Engineer: The target is a DUF6471 domain-containing protein from Gammaproteobacteria.

Target sequence: MNPDQNIKNRHSLSPYKLAITRYIRSSLALKGMKYEDLSMALDKKGICMTPENLRSKTHKGMFSADLFAVIVDVLELEDTALQEILKQVKNV

Starting binder sequence: STLDEIREKVVRPFGEEAEKIVKEAIKNGASKEELELLRHFLKVVRNIVSEIIDAIEDEELRKRLKEKYGKKYNDLIRMVEEAINN

Predicted complex (target, then binder):
């Protein structure tokens, strides 16, 4: 494991960023969606983002708030997102 | 715009959800440790919601939502802080 990558990952995995990362990953898995599917759904909403860029941002927890909002909308999770993220934060 | 509609569509349920979380925590007698975590969480959510609203292109909508949700999260944070201190 690359030490520089370890330091970067620890920085990007603060409790809230880690919770958001886990939430998005688990939500995609639950819905049977790959990043390619998410990329296509975002494109329909007018957001052009490659699957690789989405994968990288999700892994690092580096979403802009605006992008996060659109992802939540695409996944139809806006009614439960905060509750589930708080649950993840409590388990860290 | 389409994005403005999405931005508004997301921040409303976030606000309702945050309010429910705070009221239930206080009602159920959450510990000081749990309330401190919730206080921190609300500050994070307030920042996220503020950034979403700042992206809204329609100036009148942006100003109205900024005032509404700024007040909402500040009030929720105050409620939690009061619960921690009493």
């Amino acid at each position: 494991m690359n030490p520089d990558q370890n330091i970067k990952n620890r920085h990007s995995l603060s409790p809230y960023k880690l919770a958001i990362t886990r939430y998005i990953r688990s939500s995609l898995a639950l819905k049977g969606m790959k990043y390619e599917d998410l990329s296509m759904a975002l494109d329909k909403k007018g957001i052009c983002m490659t699957p690789e860029n989405l994968r990288s941002k999700t892994h690092k927890g580096m979403f802009s708030a605006d992008l996060f909002a659109v992802i939540v909308d695409v996944l139809e999770l806006e009614d439960t997102a905060l509750q589930e993220i708080l649950k993840q934060v409590k388990n860290v | 715009s389409t994005l403005d509609e999405i931005r508004e569509k997301v921040v409303r349920p976030f606000g309702e959800e945050a309010e429910k979380i705070v009221k239930e925590a206080i009602k159920n007698g959450a510990s000081k440790e749990e309330l401190e975590l919730l206080r921190h969480f609300l500050k994070v959510v307030r920042n996220i919601v503020s950034e979403i609203i700042d992206a809204i292109e329609d100036e009148e909508l942006r100003k109205r939502l900024k005032e509404k949700y700024g007040k909402k999260y500040n009030d929720l944070i105050r409620m939690v802080e009061e619960a921690i201190n009493n």

Analyst: All structures and binding outcomes here are computed predictions, not experimental measurements.

Engineer: The first trial is I48M, in the binder's second helix. Is it an upgrade?

Analyst: Yes, a predicted upgrade. I48 only grazes the target's A65 and F68, whereas methionine settles against both. Its longer, flexible side chain probably reaches a nonpolar surface that branched isoleucine cannot cover as well. I48M joins the parent sequence, the best design so far.

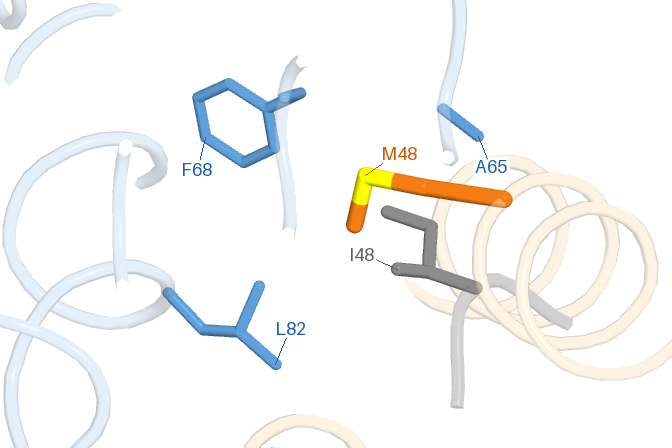
Binder mutation I48M near target A65, F68 and L82, with the old side chain in gray, the new one in orange and target residues in blue. Throughout, dashed lines are the polar contacts of just the one model drawn; a bond that most other predictions lack is treated as absent in the text.

Engineer: Does I6D, in the first helix, compromise recognition of the target?

Analyst: Yes, predicted recognition is severely compromised. I6 lies against the target's K45, V70 and D73, but with aspartate no reliable binding mode emerges. The mutation removes nonpolar bulk and puts a negative charge near D73, and either could be costly. The parent sequence keeps I6.

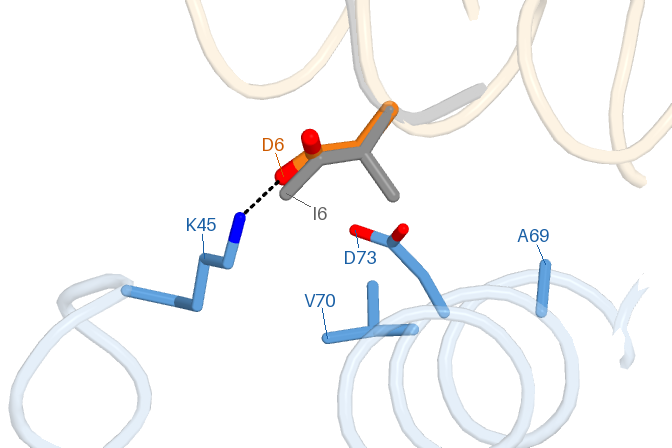
I6D with target K45, A69, V70 and D73.

Engineer: What's the likely effect of E17P, further along that helix?

Analyst: Likely a large loss in binding. E17 rests on the target's D79, T80 and L82 and hydrogen bonds to the backbone of T80, A81 and L82. The proline variant cannot be placed with confidence. Proline has no polar side chain for those bonds and tends to disrupt a helix, so the damage may be twofold. E17 stays.

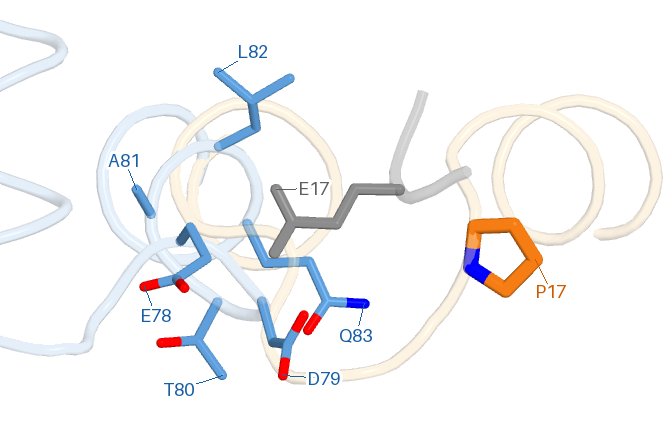
E17P laid onto the earlier design's pose, beside target residues E78 through Q83.

Engineer: Is F14N, also in the first helix, an upgrade?

Analyst: No, a steep predicted downgrade. F14 sits against a hydrophobic patch formed by the target's V72, A81 and L82, and the complex becomes uncertain without it. Small, polar asparagine presumably covers that patch poorly and finds little to repay the cost of shedding water. F14 is retained.

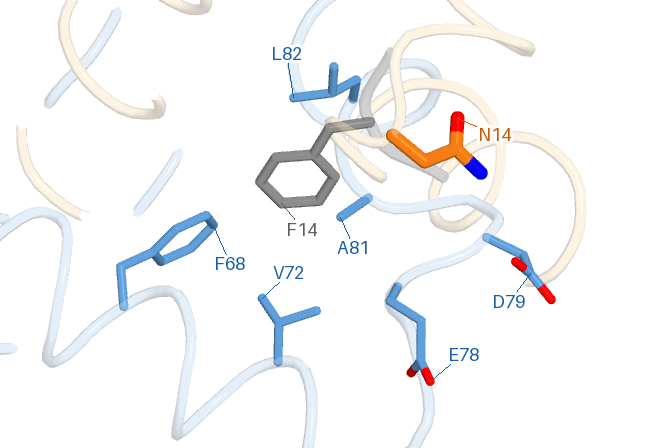
F14N laid onto the earlier design's pose, with target F68, V72, A81 and L82.

Engineer: Do P13L, F14A and E17I together compromise recognition?

Analyst: Yes, predicted recognition suffers badly, and no dependable pose remains. In the parent sequence, this stretch of the first helix meets the target's V72 and residues E78 through L82. Alanine removes the F14 ring, and isoleucine cannot make E17's side-chain hydrogen bonds. Losing the ring is a plausible cause given F14N, but this trial cannot apportion blame. All three are dropped.

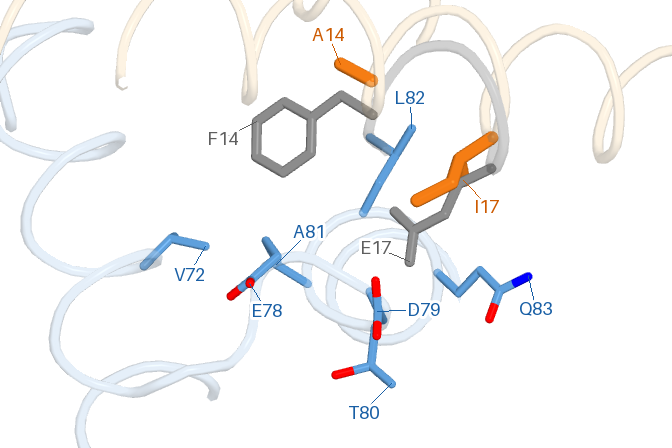
E17I and F14A with target V72, D79, T80, A81 and L82.

Engineer: What's the likely effect of V44F, in the second helix?

Analyst: Likely a gain in binding. Both residues touch the target's Y16, but an aromatic ring offers the tyrosine a broader surface, which may explain the benefit. Nearby, the binder's H40 trades packing against Y16 for a hydrogen bond to it through its own backbone, and the binder's F41 picks up target I85. V44F is carried forward.

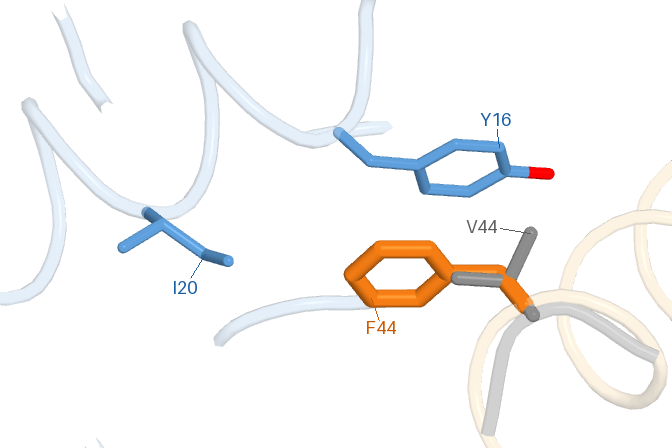
V44F with target Y16 and I20.

Engineer: Is A55K, near the end of that helix, an upgrade?

Analyst: No, more of a sidegrade in the prediction. Alanine and lysine both rest against the target's D66. Opposite charges might seem promising, but no salt bridge appears, perhaps because the lysine tip stays in water. The parent sequence keeps A55.

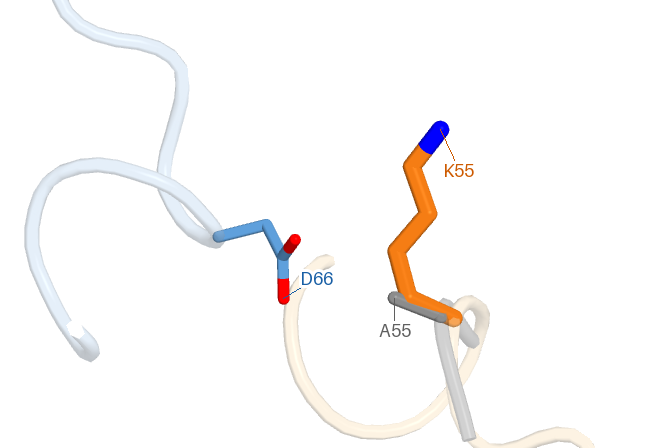
A55K beside target D66.

Engineer: Does F44I compromise recognition?

Analyst: Yes, predicted recognition weakens. Isoleucine still touches the target's Y16, but the backbone hydrogen bonds from binder H40 and F41 to that tyrosine disappear. Since valine also does less well here, being hydrophobic seems insufficient; the ring's size or flat shape probably matters. F44 stays.

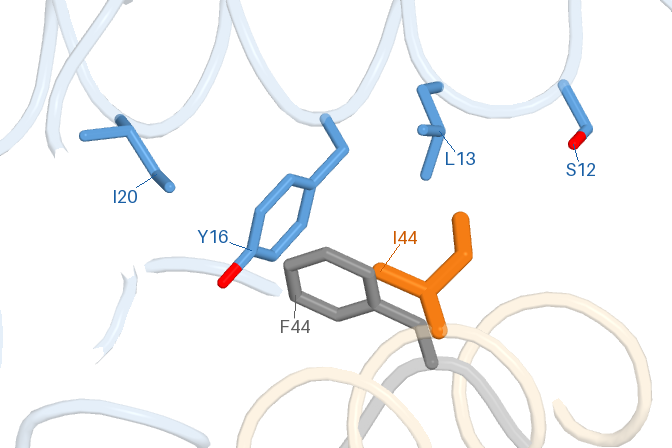
F44I with target S12, L13, Y16 and I20.

Engineer: What's the likely effect of combining R7Q, E17D and F44Q?

Analyst: Likely a major loss in binding, with no convincing model of the complex. R7Q removes the charge behind a salt bridge to target D66. E17D shortens the side chain that bonds to the backbone of target L82, and F44Q replaces the ring against target Y16 with a polar amide. Any of these could contribute, and none is kept.

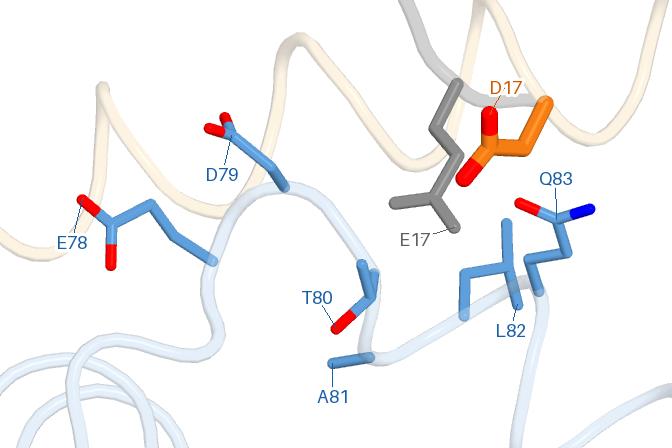
E17D beside target residues E78 through Q83.

Engineer: Is the second-helix combination of H40E, F44V and M48I an upgrade?

Analyst: No, a predicted downgrade. E40 scarcely reaches the target's Y16, and the backbone bonds from binder positions 40 and 41 to it are gone. V44 still meets Y16, while I48 keeps target F68 but loses A65. Two of these mutations undo earlier gains, which could explain the result without implicating glutamate. The parent sequence stands.

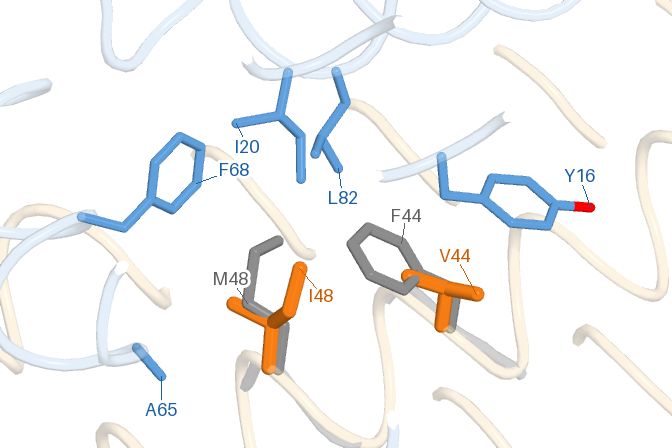
M48I and F44V with target Y16, I20, A65 and F68.

Engineer: Does F41I, in the same helix, compromise recognition?

Analyst: Yes, predicted recognition drops sharply. F41 spans the target's Y16, L82, I85 and L86, and its backbone hydrogen bonds to Y16. With isoleucine, the binder's placement becomes unreliable. The smaller, branched side chain probably cannot bridge that wide hydrophobic surface between target helices. F41 is retained.

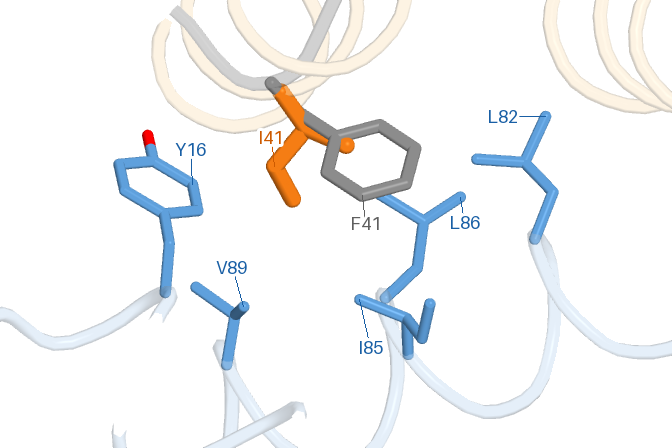
F41I among target Y16, L82, I85, L86 and V89.

Engineer: What's the likely effect of H40D, next door?

Analyst: Likely no real change. Histidine and aspartate both hydrogen bond to the target's Y16 through the binder backbone, which may be why such different side chains are interchangeable. The parent sequence keeps H40.

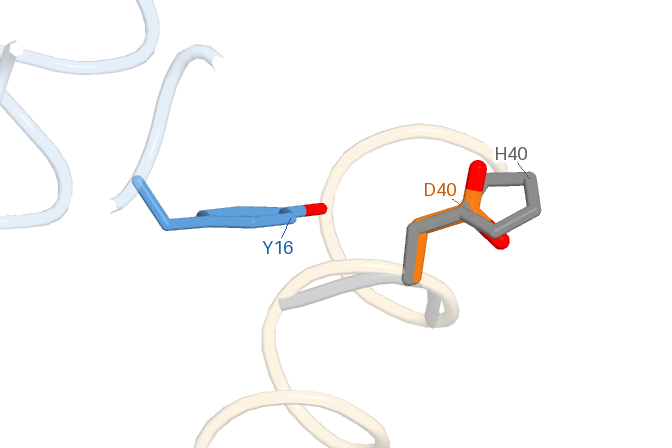
H40D beside target Y16.

Engineer: Is N28G, at the end of the first helix, an upgrade?

Analyst: No, a predicted sidegrade. Neither asparagine nor glycine makes lasting contact with the target, so there is little at the interface to gain or lose. N28 stays.

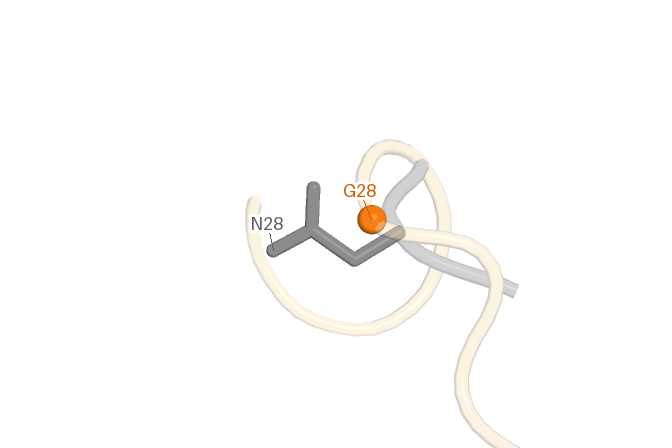
N28G, with no target residue close enough to be drawn.

Engineer: Does V10I, in the first helix, compromise recognition?

Analyst: No, predicted recognition is essentially unaffected. Valine touches the target's A69, and the larger isoleucine also reaches V72, D73 and E78. Meanwhile, binder F14 loses its contact with target A81. That may offset the gain, and it shows that touching more residues need not improve a design. V10 remains.

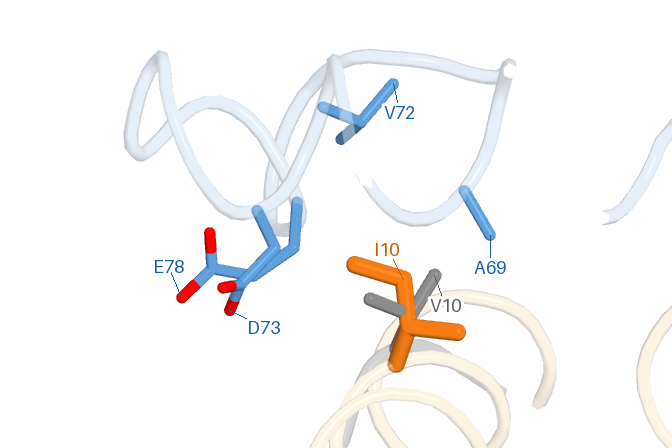
V10I with target A69, V72, D73 and E78.

Engineer: What's the likely effect of K9Q, P13N and F44V together?

Analyst: Likely a loss in binding. K9 forms a salt bridge with the target's D73, whereas neutral Q9 has no steady partner. N13 keeps proline's contact with target E78 but not D79. V44 still touches target Y16, though binder H40 loses its backbone bond there. Giving up F44 could be enough to explain the decline, so the salt bridge's worth remains unclear. None is carried forward.

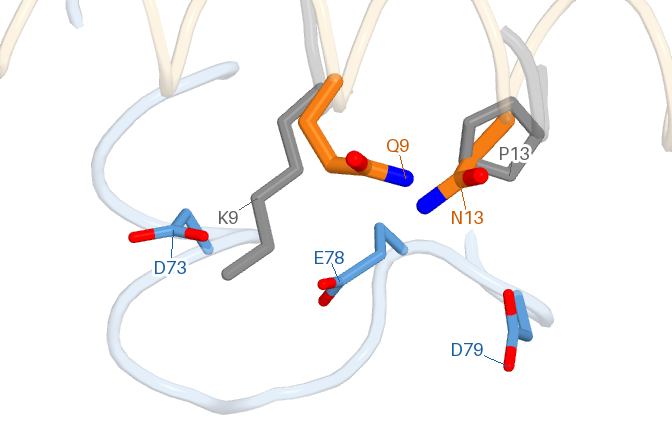
P13N and K9Q with target D73, E78 and D79.

Engineer: Is the combination of P13A, E17S and H40D an upgrade?

Analyst: Yes, it is predicted to be an upgrade. A13 keeps contact with the target's E78 but not D79. S17 still touches target L82 and hydrogen bonds to the backbone of D79, where glutamate bonded to that of L82. D40 preserves its backbone bond to target Y16, although binder F41 loses its own, and binder K9 now packs against target E78.

Alanine may favor a more regular helix than proline, and serine removes a negative charge beside the acidic E78–D79 loop. H40D alone makes little difference, which points toward the other two, but neither is isolated. All three enter the parent sequence.

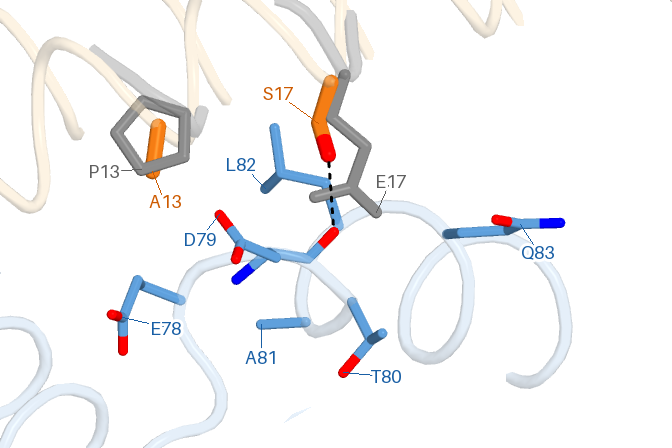
E17S and P13A beside target residues E78 through Q83.

Engineer: Does R7H, early in the first helix, compromise recognition?

Analyst: No, recognition is predicted to hold about level. Arginine's salt bridge to the target's D66 gives way to histidine resting on D66 and hydrogen bonding to its backbone. Binder M48 also loses contact with target A65. The new interactions may compensate, suggesting that this salt bridge is replaceable. R7 stays.

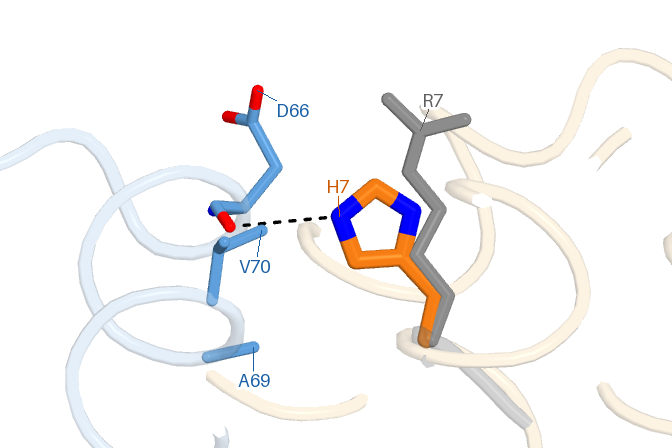
R7H with target D66, A69 and V70.

Engineer: What's the likely effect of N85A, in the binder's third helix?

Analyst: Likely no meaningful change. Neither residue has a steady contact with the target. Binder K9 stops packing against target E78, a distant shift that the mutation does not readily explain. The parent sequence keeps N85.

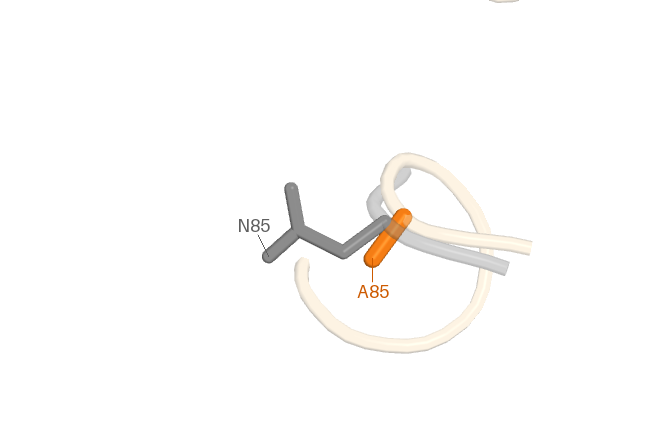
N85A, with no target residue near enough to show.

Engineer: Which design comes out best overall?

Analyst: The one carrying P13A, E17S, H40D, V44F and I48M. Its modelled interface is confident, and it is predicted to be far better than the starting binder.

Final binder sequence: STLDEIREKVVRAFGESAEKIVKEAIKNGASKEELELLRDFLKFVRNMVSEIIDAIEDEELRKRLKEKYGKKYNDLIRMVEEAINN

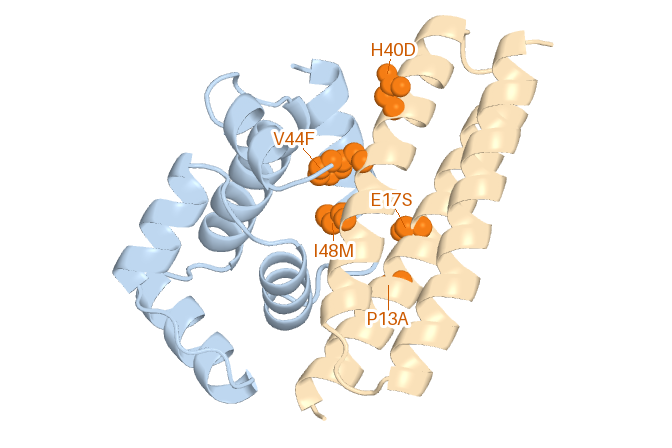
The whole final complex, with the target in pale blue, the binder in pale orange and side chains that differ from the start as orange spheres.

Engineer: What does this target want from a binder?

Analyst: The predictions favor a hydrophobic face built from the first two helices, with large rings at its heart. In the final model, binder F14 covers target F68, V72, A81 and L82; binder F41 spans target Y16, L82, I85 and L86; and binder F44 lies against target Y16 and I20. They also favor a long, flexible methionine at binder position 48 for target A65 and F68, and nonpolar isoleucine at position 6 for target V70 and its neighbors.

Beside the target's acidic loop, the favored pairing is a small alanine at binder position 13 with a serine at 17 that bonds to the target backbone, though these are supported only in combination. Binder R7 and K9 supply salt bridges to target D66, D73 and E78, but histidine serves about as well at 7, and K9 is never changed alone. Binder positions 10, 28, 40, 55 and 85 tolerate the single substitutions tried, without clear gain.

The predictions argue against aspartate at binder position 6, proline at 17, a small polar residue at 14, and branched aliphatic side chains in place of the rings at 41 and 44.